The surface this nanobody covers on its target, a cytosolic protein from Sporolactobacillaceae, runs from an N-terminal helix rich in hydrophobic side chains, through a short strand, into a highly charged loop. A loop from much later in the chain completes the patch.

Target sequence: MGMMSKLSAFFNSHVETSERNEDETLRTHYYKTTKDKLMDGIQSLIASEERFSLLDASKERGEISVNVVRGKKGFLVITVVNVRPFKTSVDISFTVEKGMNLGYGQKMIRQFYQRLDKEYTFVGVGINEQ

Starting nanobody: QVQLVESGGGLVQAGGSLKVSCAASGRNIDIPVMAWFRQAPGKEREFVSGIRRSGVSIYADSVKGRFTISRDNTKNTVSLQMDSLKPEDTAVYYCAAARRPRYSDTPEGYFDYWGQGTQVTVSS

Predicted structure:
């Protein structure tokens, strides 16, 4: 695989959320709940969908790893951090197993957030200027 | 927006080691991918190594196994540990940063921000 192919795969096979993401729809979501409740709810959401297969969940690390086994296959990582009492962040990343996301990973992340926004009290997206 | 400042360059004997570092600063800083390029006199700038926020990295074949890229997301720094250095590694090393995914026909086109470079000279 040549260098241009490696770079294309590196940049275009992976999508993630972040506090100050240039794509506003991929900015970190915050919920008025505890880390433990949110971790439990995320695991239940994962178990409810045939396209997901749970790999690992660590409440200590606040991390849930998931294989996506139907559709565009890949690896999903969900990170849950309690930033203060009853304010908990969720970050999501997706890496497609083969090829490029071409918007698929972004759409998956947005759909995942939509599910969480319905289940928990959404309190905002991240823009942390301080 | 993002300013990149390299440090750690210098003169080293062949077979030796050197670490170059790059600090990113600015308003609303969010850098999914950081990278190193290098340019020897009279040659085109070439990709050396890149690293995602997660720590996942890639390397040019010419440096794989000898160079190690790492980053500290708290400090927004990227470092390149260069071992088993050869005279052909002599170049100005540039830090680069990418804030969003894109397509490019060139390695450089993937990156939005560039440092001024730091000289690494490997003597025989």
């Amino acid at each position: 695989m040549g260098m241009m192919s490696k770079l294309s795969a590196f940049f275009n096979s992976h999508v993630e959320t972040s506090e100050r993401n240039e794509d506003e729809t991929l900015r970190t979501h915050y919920y008025k709940t505890t880390k433990d409740k949110l971790m439990d709810g995320i695991q239940s959401l994962i178990a409810s969908e045939e396209r997901f297969s749970l790999l690992d969940a660590s409440k200590e690390r606040g991390e849930i790893s998931v294989n996506v086994v139907r559709g565009k296959k890949g690896f999903l990582v969900i990170t849950v951090v309690n930033v203060r009492p009853f304010k908990t962040s969720v970050d999501i990343s997706f890496t497609v197993e083969k090829g490029m996301n071409l918007g698929y990973g972004q759409k998956m992340i947005r759909q995942f957030y939509q599910r969480l926004d319905k289940e928990y009290t959404f309190v905002g997206v991240g823009i942390n200027e301080q | 927006q993002v300013q990149l400042v390299e440090s750690g360059g210098g003169l080293v004997q062949a077979g030796g080691s050197l670490k170059v570092s790059c600090a990113a600063s600015g308003r609303n800083i969010d850098i999914p991918v950081m990278a190193w390029f290098r340019q020897a006199p009279g040659k085109e700038r070439e990709f050396v190594s890149g690293i995602r926020r997660s720590g996942v990295s890639i390397y040019a074949d010419s440096v794989k196994g000898r160079f190690t890229i790492s980053r500290d997301n708290t400090k927004n720094t990227v470092s390149l540990q260069m071992d088993s250095l050869k005279p052909e590694d002599t170049a100005v090393y540039y830090c680069a940063a990418a804030r969003r995914p894109r397509y490019s026909d060139t390695p450089e086109g993937y990156f939005d921000y560039w440092g001024q470079g730091t000289q690494v000279t490997v003597s025989s």

Every structure here is computed, and each outcome reflects how a predicted interface scores, with nothing measured at the bench. Residues are numbered sequentially along each chain, without an antibody numbering scheme. Each mutant is built on and compared with the parent sequence, the best design up to that point.

## Mutant 1: I29M

Problem: Binder I29, in CDR1, only grazes target R20. What does a flexible methionine do here?

Solution: The mutant ties with the parent sequence in silico and is set aside. M29 finds no lasting contact, suggesting that neither side chain contributes much.

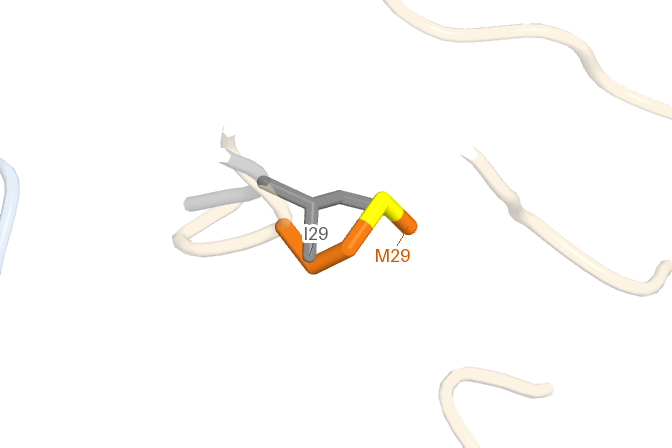
I29M, with the old side chain gray and the new one orange; target residues, blue in other close-ups, are too distant to be drawn. Each close-up shows one of several predicted models, with close polar atoms joined by dashes; the text counts only contacts that most of the models share.

## Mutant 2: R52I

Problem: In CDR2, binder R52 rests against target F10 and H14 and hydrogen-bonds to the F10 backbone. How does isoleucine compare?

Solution: R52I is predicted to destabilize the complex and is dropped. No reliable binding pose emerges, possibly because isoleucine lacks both the reach and the hydrogen-bond donors of arginine.

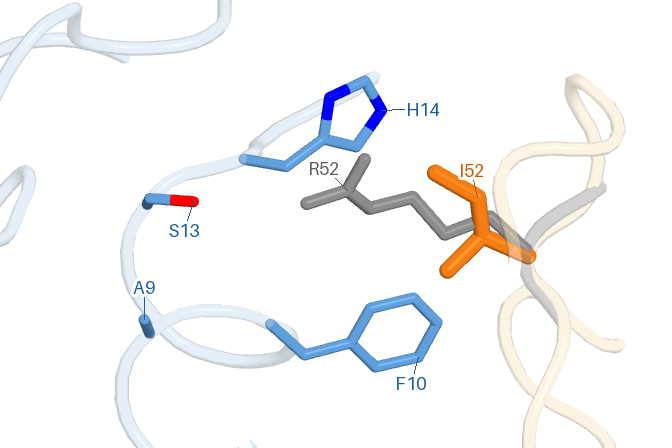
R52I overlaid on the parent pose, with target A9, F10, S13 and H14.

## Mutant 3: I29R+G50F

Problem: Binder I29 brushes target R20, while G50 in CDR2 hardly reaches target F10. What happens when both grow larger?

Solution: The pair underperforms in silico, so the parent sequence stays. The nanobody's placement becomes uncertain. A ring replacing glycine may crowd the interface, but neither replacement is tested alone.

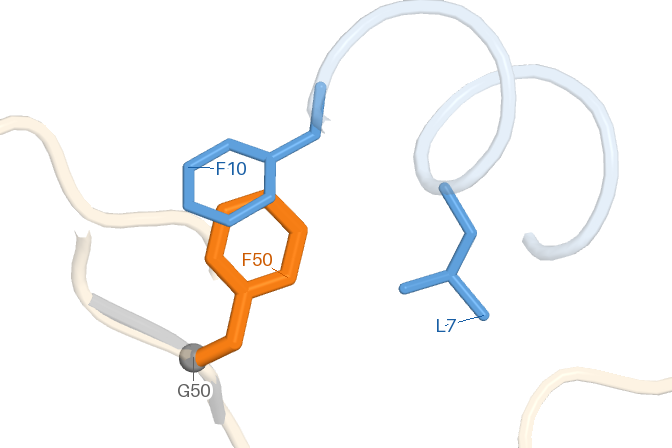
G50F overlaid on the parent pose, with target L7 and F10.

## Mutant 4: R99V

Problem: Binder R99, in CDR3, forms a salt bridge with target E22. What follows from swapping it for a small, uncharged valine?

Solution: R99V is predicted to stabilize the complex and joins the parent sequence. V99 sits against E22, which now pairs with binder R27. Binder D30 gains packing with target S18 and a hydrogen bond to the E19 backbone, losing its bond to N21. The backbone bond from binder R102 to target N12 also goes. With other arginines available to E22, the charge of R99 may be redundant.

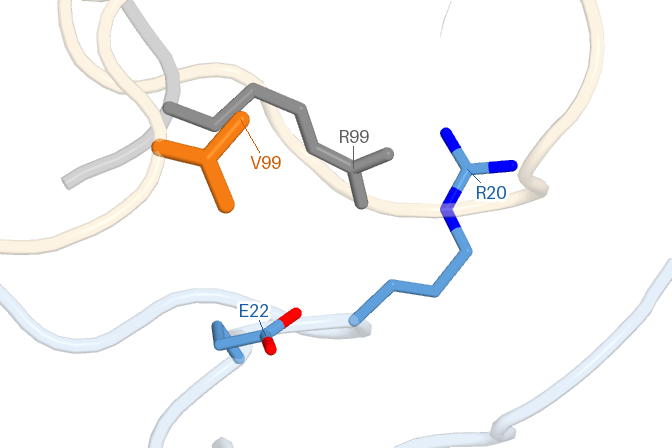
R99V beside target R20 and E22.

## Mutant 5: D105N

Problem: Binder D105, in CDR3, makes only glancing contact with target M4. Does its charge matter?

Solution: Predicted stability is essentially unchanged, and D105 stays. Asparagine is just as peripheral, which probably explains the tie, although binder R52 picks up a hydrogen bond to target S13.

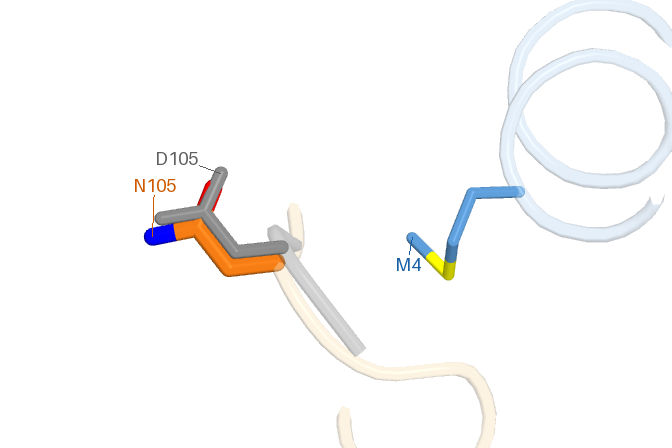
D105N near target M4.

## Mutant 6: D30E

Problem: Binder D30, in CDR1, nestles against target S18 and R20, hydrogen-bonding to S18 and the backbone of E19 and R20. How does a longer acid fare?

Solution: It underperforms badly in silico and is discarded, with no dependable pose. Glutamate keeps the charge, but its extra methylene probably moves the carboxylate out of register with the loop.

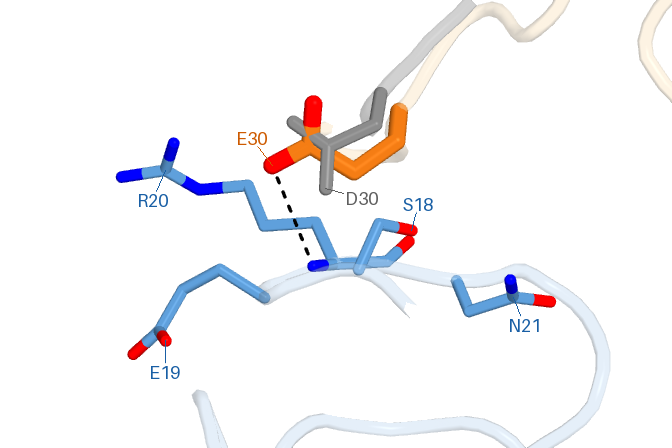
D30E with target S18, E19, R20 and N21.

## Mutant 7: S57T+F111I

Problem: Binder S57 in CDR2 skims target F10, and F111 in CDR3 leans on target F11. What do beta-branched side chains do at these positions?

Solution: Together they outperform the parent sequence in silico, and both are kept. T57 still skims F10, and I111 still meets F11. Elsewhere, binder F47 reaches target F11, binder R27 settles against target E22, and binder R52 hydrogen-bonds to target S13. The helix may seat more snugly, though neither replacement can be credited individually.

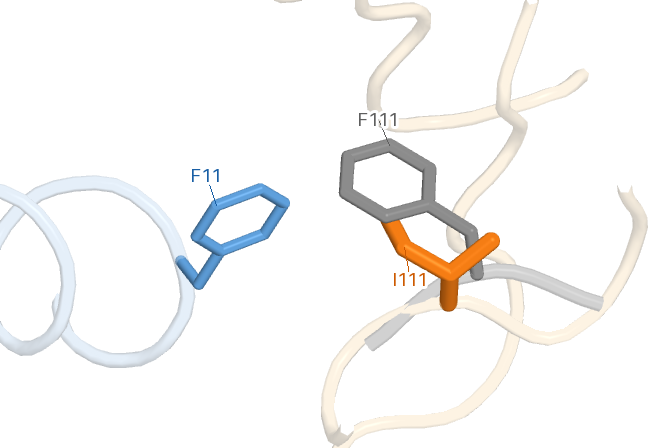
F111I next to target F11.

## Mutant 8: D30N

Problem: Besides its hydrogen bonds to the target loop, binder D30 now has a salt bridge with target R20. What about a neutral side chain of similar shape?

Solution: Strong destabilization is predicted, and D30 remains. The mutant cannot be placed with confidence. Asparagine removes the charge and turns an acceptor into a donor, so shape alone appears insufficient.

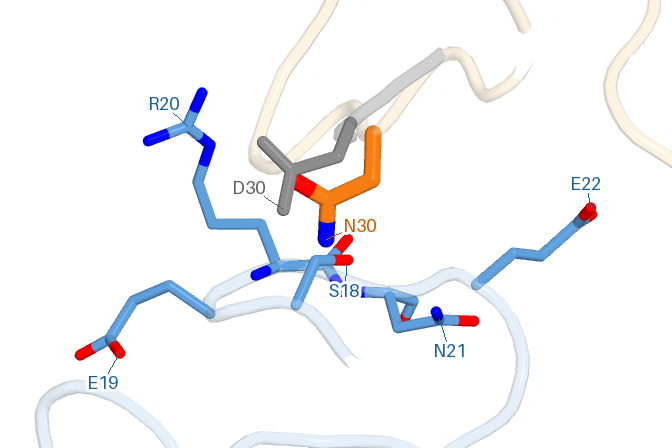
D30N overlaid on the parent pose, with target S18 through E22.

## Mutant 9: A98F

Problem: Binder A98, in CDR3, touches target F11. What happens when its methyl group carries a whole aromatic ring?

Solution: The complex is predicted to be more stable, and A98F carries forward. F98 keeps the F11 contact, while binder F47 loses it and binder N28 gives up a hydrogen bond to target R20. The larger side chain plausibly buries F11 well enough to outweigh those losses.

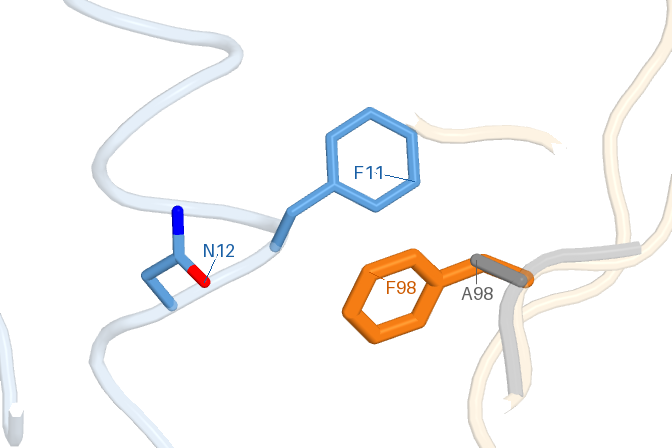
A98F with target F11 and N12.

## Mutant 10: R52N

Problem: Binder R52 lies against target F10 and H14, with hydrogen bonds to S13 and the F10 backbone. How does a compact polar residue perform?

Solution: R52N falls far behind in silico and is not kept. Its pose is unresolved. Asparagine can donate hydrogen bonds but is probably too short to reach the same partners.

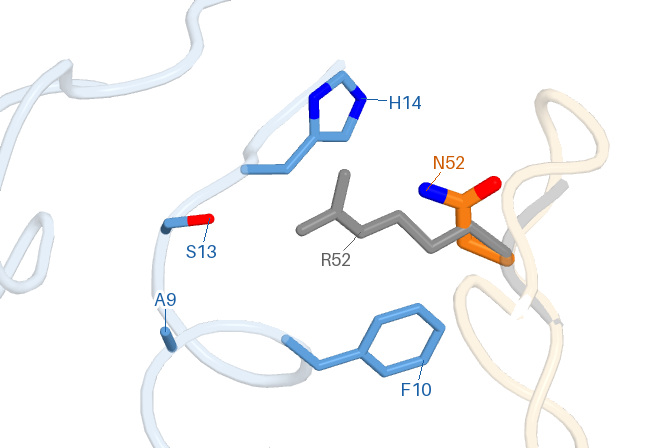
R52N overlaid on the parent pose, with target A9, F10, S13 and H14.

## Mutant 11: Y103N

Problem: Binder Y103, in CDR3, rests on M100 and L102 in the target's later loop. What does asparagine do in its place?

Solution: It is predicted to destabilize the complex severely, so the tyrosine stays. No convincing pose is found. These nonpolar target side chains likely need the broad surface that a ring offers.

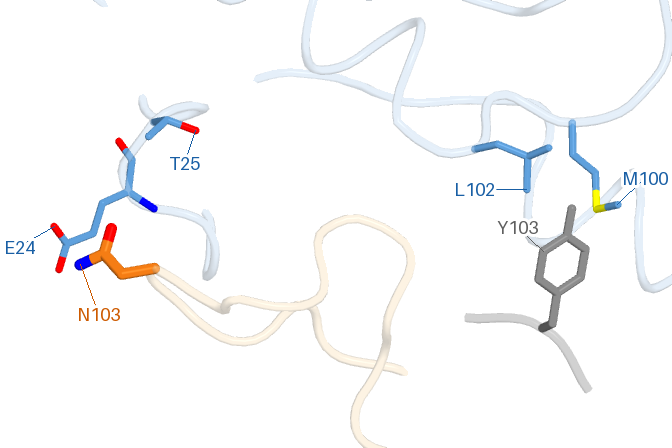
Y103N overlaid on the parent pose, with target E24, T25, M100 and L102.

## Mutant 12: R102K

Problem: The backbone of binder R102, in CDR3, is once again hydrogen-bonded to target N12. Does it matter which positive side chain sits here?

Solution: Lysine underperforms by a wide margin in silico and is rejected. The mutant has no trustworthy pose. The N12 contact does not explain this, since lysine has the same backbone.

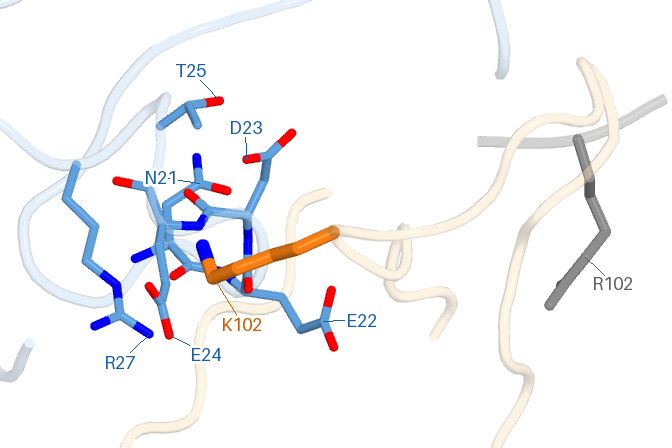
R102K overlaid on the parent pose, with target N21 through T25 and target R27.

## Mutant 13: R52F

Problem: Binder R52 contacts the rings of target F10 and H14 while hydrogen-bonding to S13 and the F10 backbone. How does an aromatic replacement fare?

Solution: R52F is predicted to destabilize the complex sharply and is dropped, its placement uncertain. Taken with isoleucine and asparagine, this suggests that the site needs length and a hydrogen-bonding tip together.

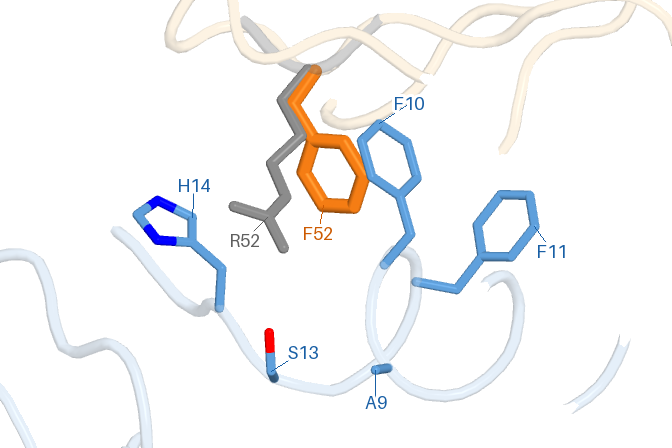
R52F overlaid on the parent pose, with target A9, F10, F11, S13 and H14.

## Mutant 14: Y110N

Problem: Binder Y110, in CDR3, presses against target M4 and F11. What comes of trading its ring for a small amide?

Solution: Y110N outperforms the parent sequence in silico and is adopted. N110 touches F11 but no longer M4. Binder F47 regains F11, and binder Y103 adds contacts with target N12 and N101. Meanwhile, binder F47 and I58 leave target M3, and binder R52 loses its bond to target S13. A smaller residue may let the helix settle differently against its neighbours.

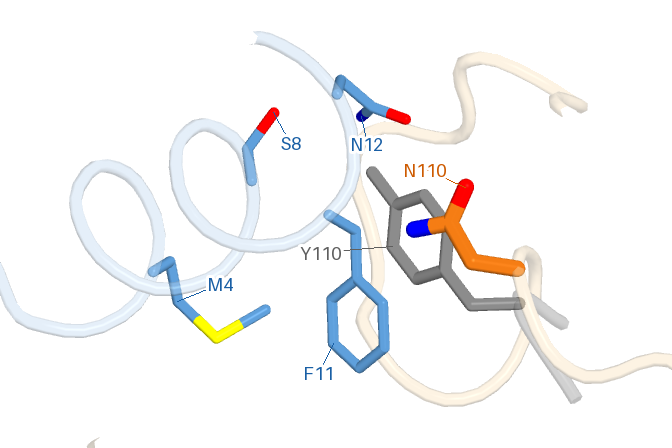
Y110N with target M4, S8, F11 and N12.

## Mutant 15: D30R

Problem: Binder D30 hydrogen-bonds along target S18, E19 and R20 and pairs with the charge of R20. What does reversing its own charge do?

Solution: A large loss of stability is predicted, and the parent sequence stands. No clear pose emerges. Arginine may repel R20 and, like the other replacements here, lacks the short carboxylate this loop seems to favor.

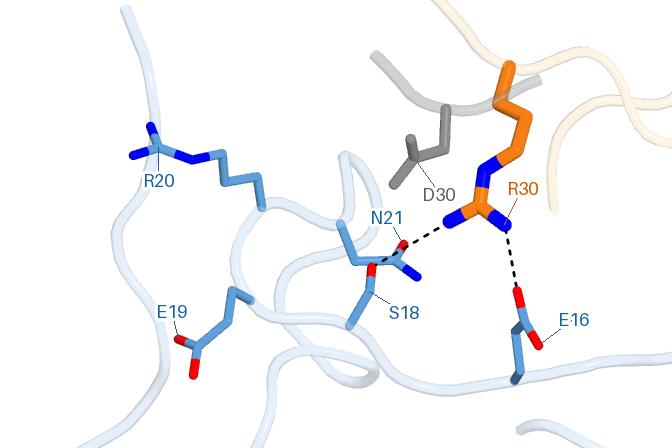
D30R with target E16 and S18 through N21.

## Mutant 16: P101I

Problem: Binder P101, in CDR3, is only marginally in contact with target Q106. What changes with isoleucine?

Solution: The mutant underperforms heavily in silico, and proline is retained. I101 has no persistent target contact, and binder P107 loses its packing against target M4. These changes hardly explain so large an effect, though proline may help hold CDR3 in shape.

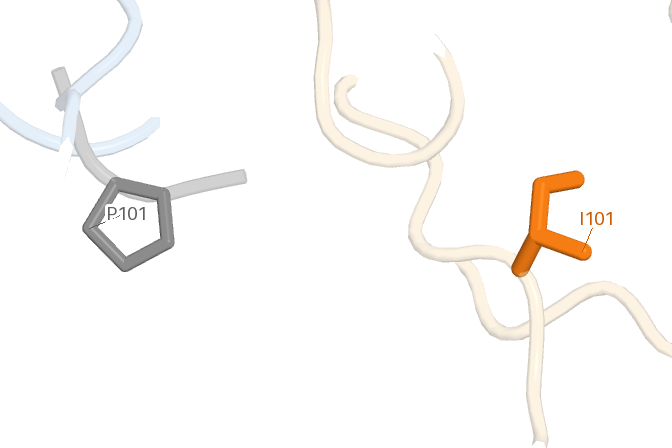
P101I, with the parent binder overlaid on the mutant's pose and no target residue near enough to be drawn.

## The resulting design

The best design is S57T+A98F+R99V+Y110N+F111I. It far outperforms the starting nanobody in silico, and its interface is predicted with confidence.

Final sequence: QVQLVESGGGLVQAGGSLKVSCAASGRNIDIPVMAWFRQAPGKEREFVSGIRRSGVTIYADSVKGRFTISRDNTKNTVSLQMDSLKPEDTAVYYCAAFVRPRYSDTPEGNIDYWGQGTQVTVSS

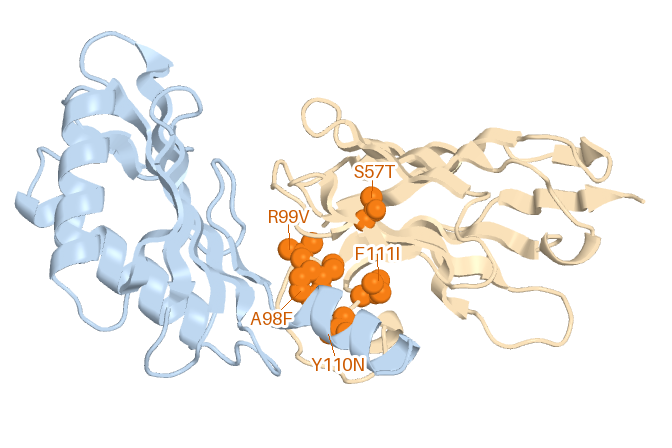
The final complex, with the target pale blue, the binder pale orange and side chains that differ from the start as orange spheres.

## What this target wants from a binder

On the target's helix, the predictions favor a fitted, mostly hydrophobic cradle. Binder V33, F47, F98, P107, N110 and I111 surround target F11, while binder I58 covers target L7 and F10. Where the bulk goes seems to matter: a ring is favored at binder position 98, but a small amide beats one at 110. At the target's later loop, binder Y103 supplies a ring for M100 and L102, along with hydrogen bonds to Q106 and the backbone of L102 and G103.

The polar anchors appear more exacting. The predictions favor aspartate at binder position 30 for target S18 through R20, and arginine at 52 for target F10 and H14. Binder R27 and R53 pair with target E22 and E16 respectively, though neither is varied, and valine is preferred to another arginine at binder position 99.

The models argue against changing the length or charge of binder D30, shortening R52 or making it nonpolar, removing the Y103 ring, or combining I29R with G50F. They also favor keeping binder P101 and R102, whose sparse contacts understate the predicted cost of replacing them.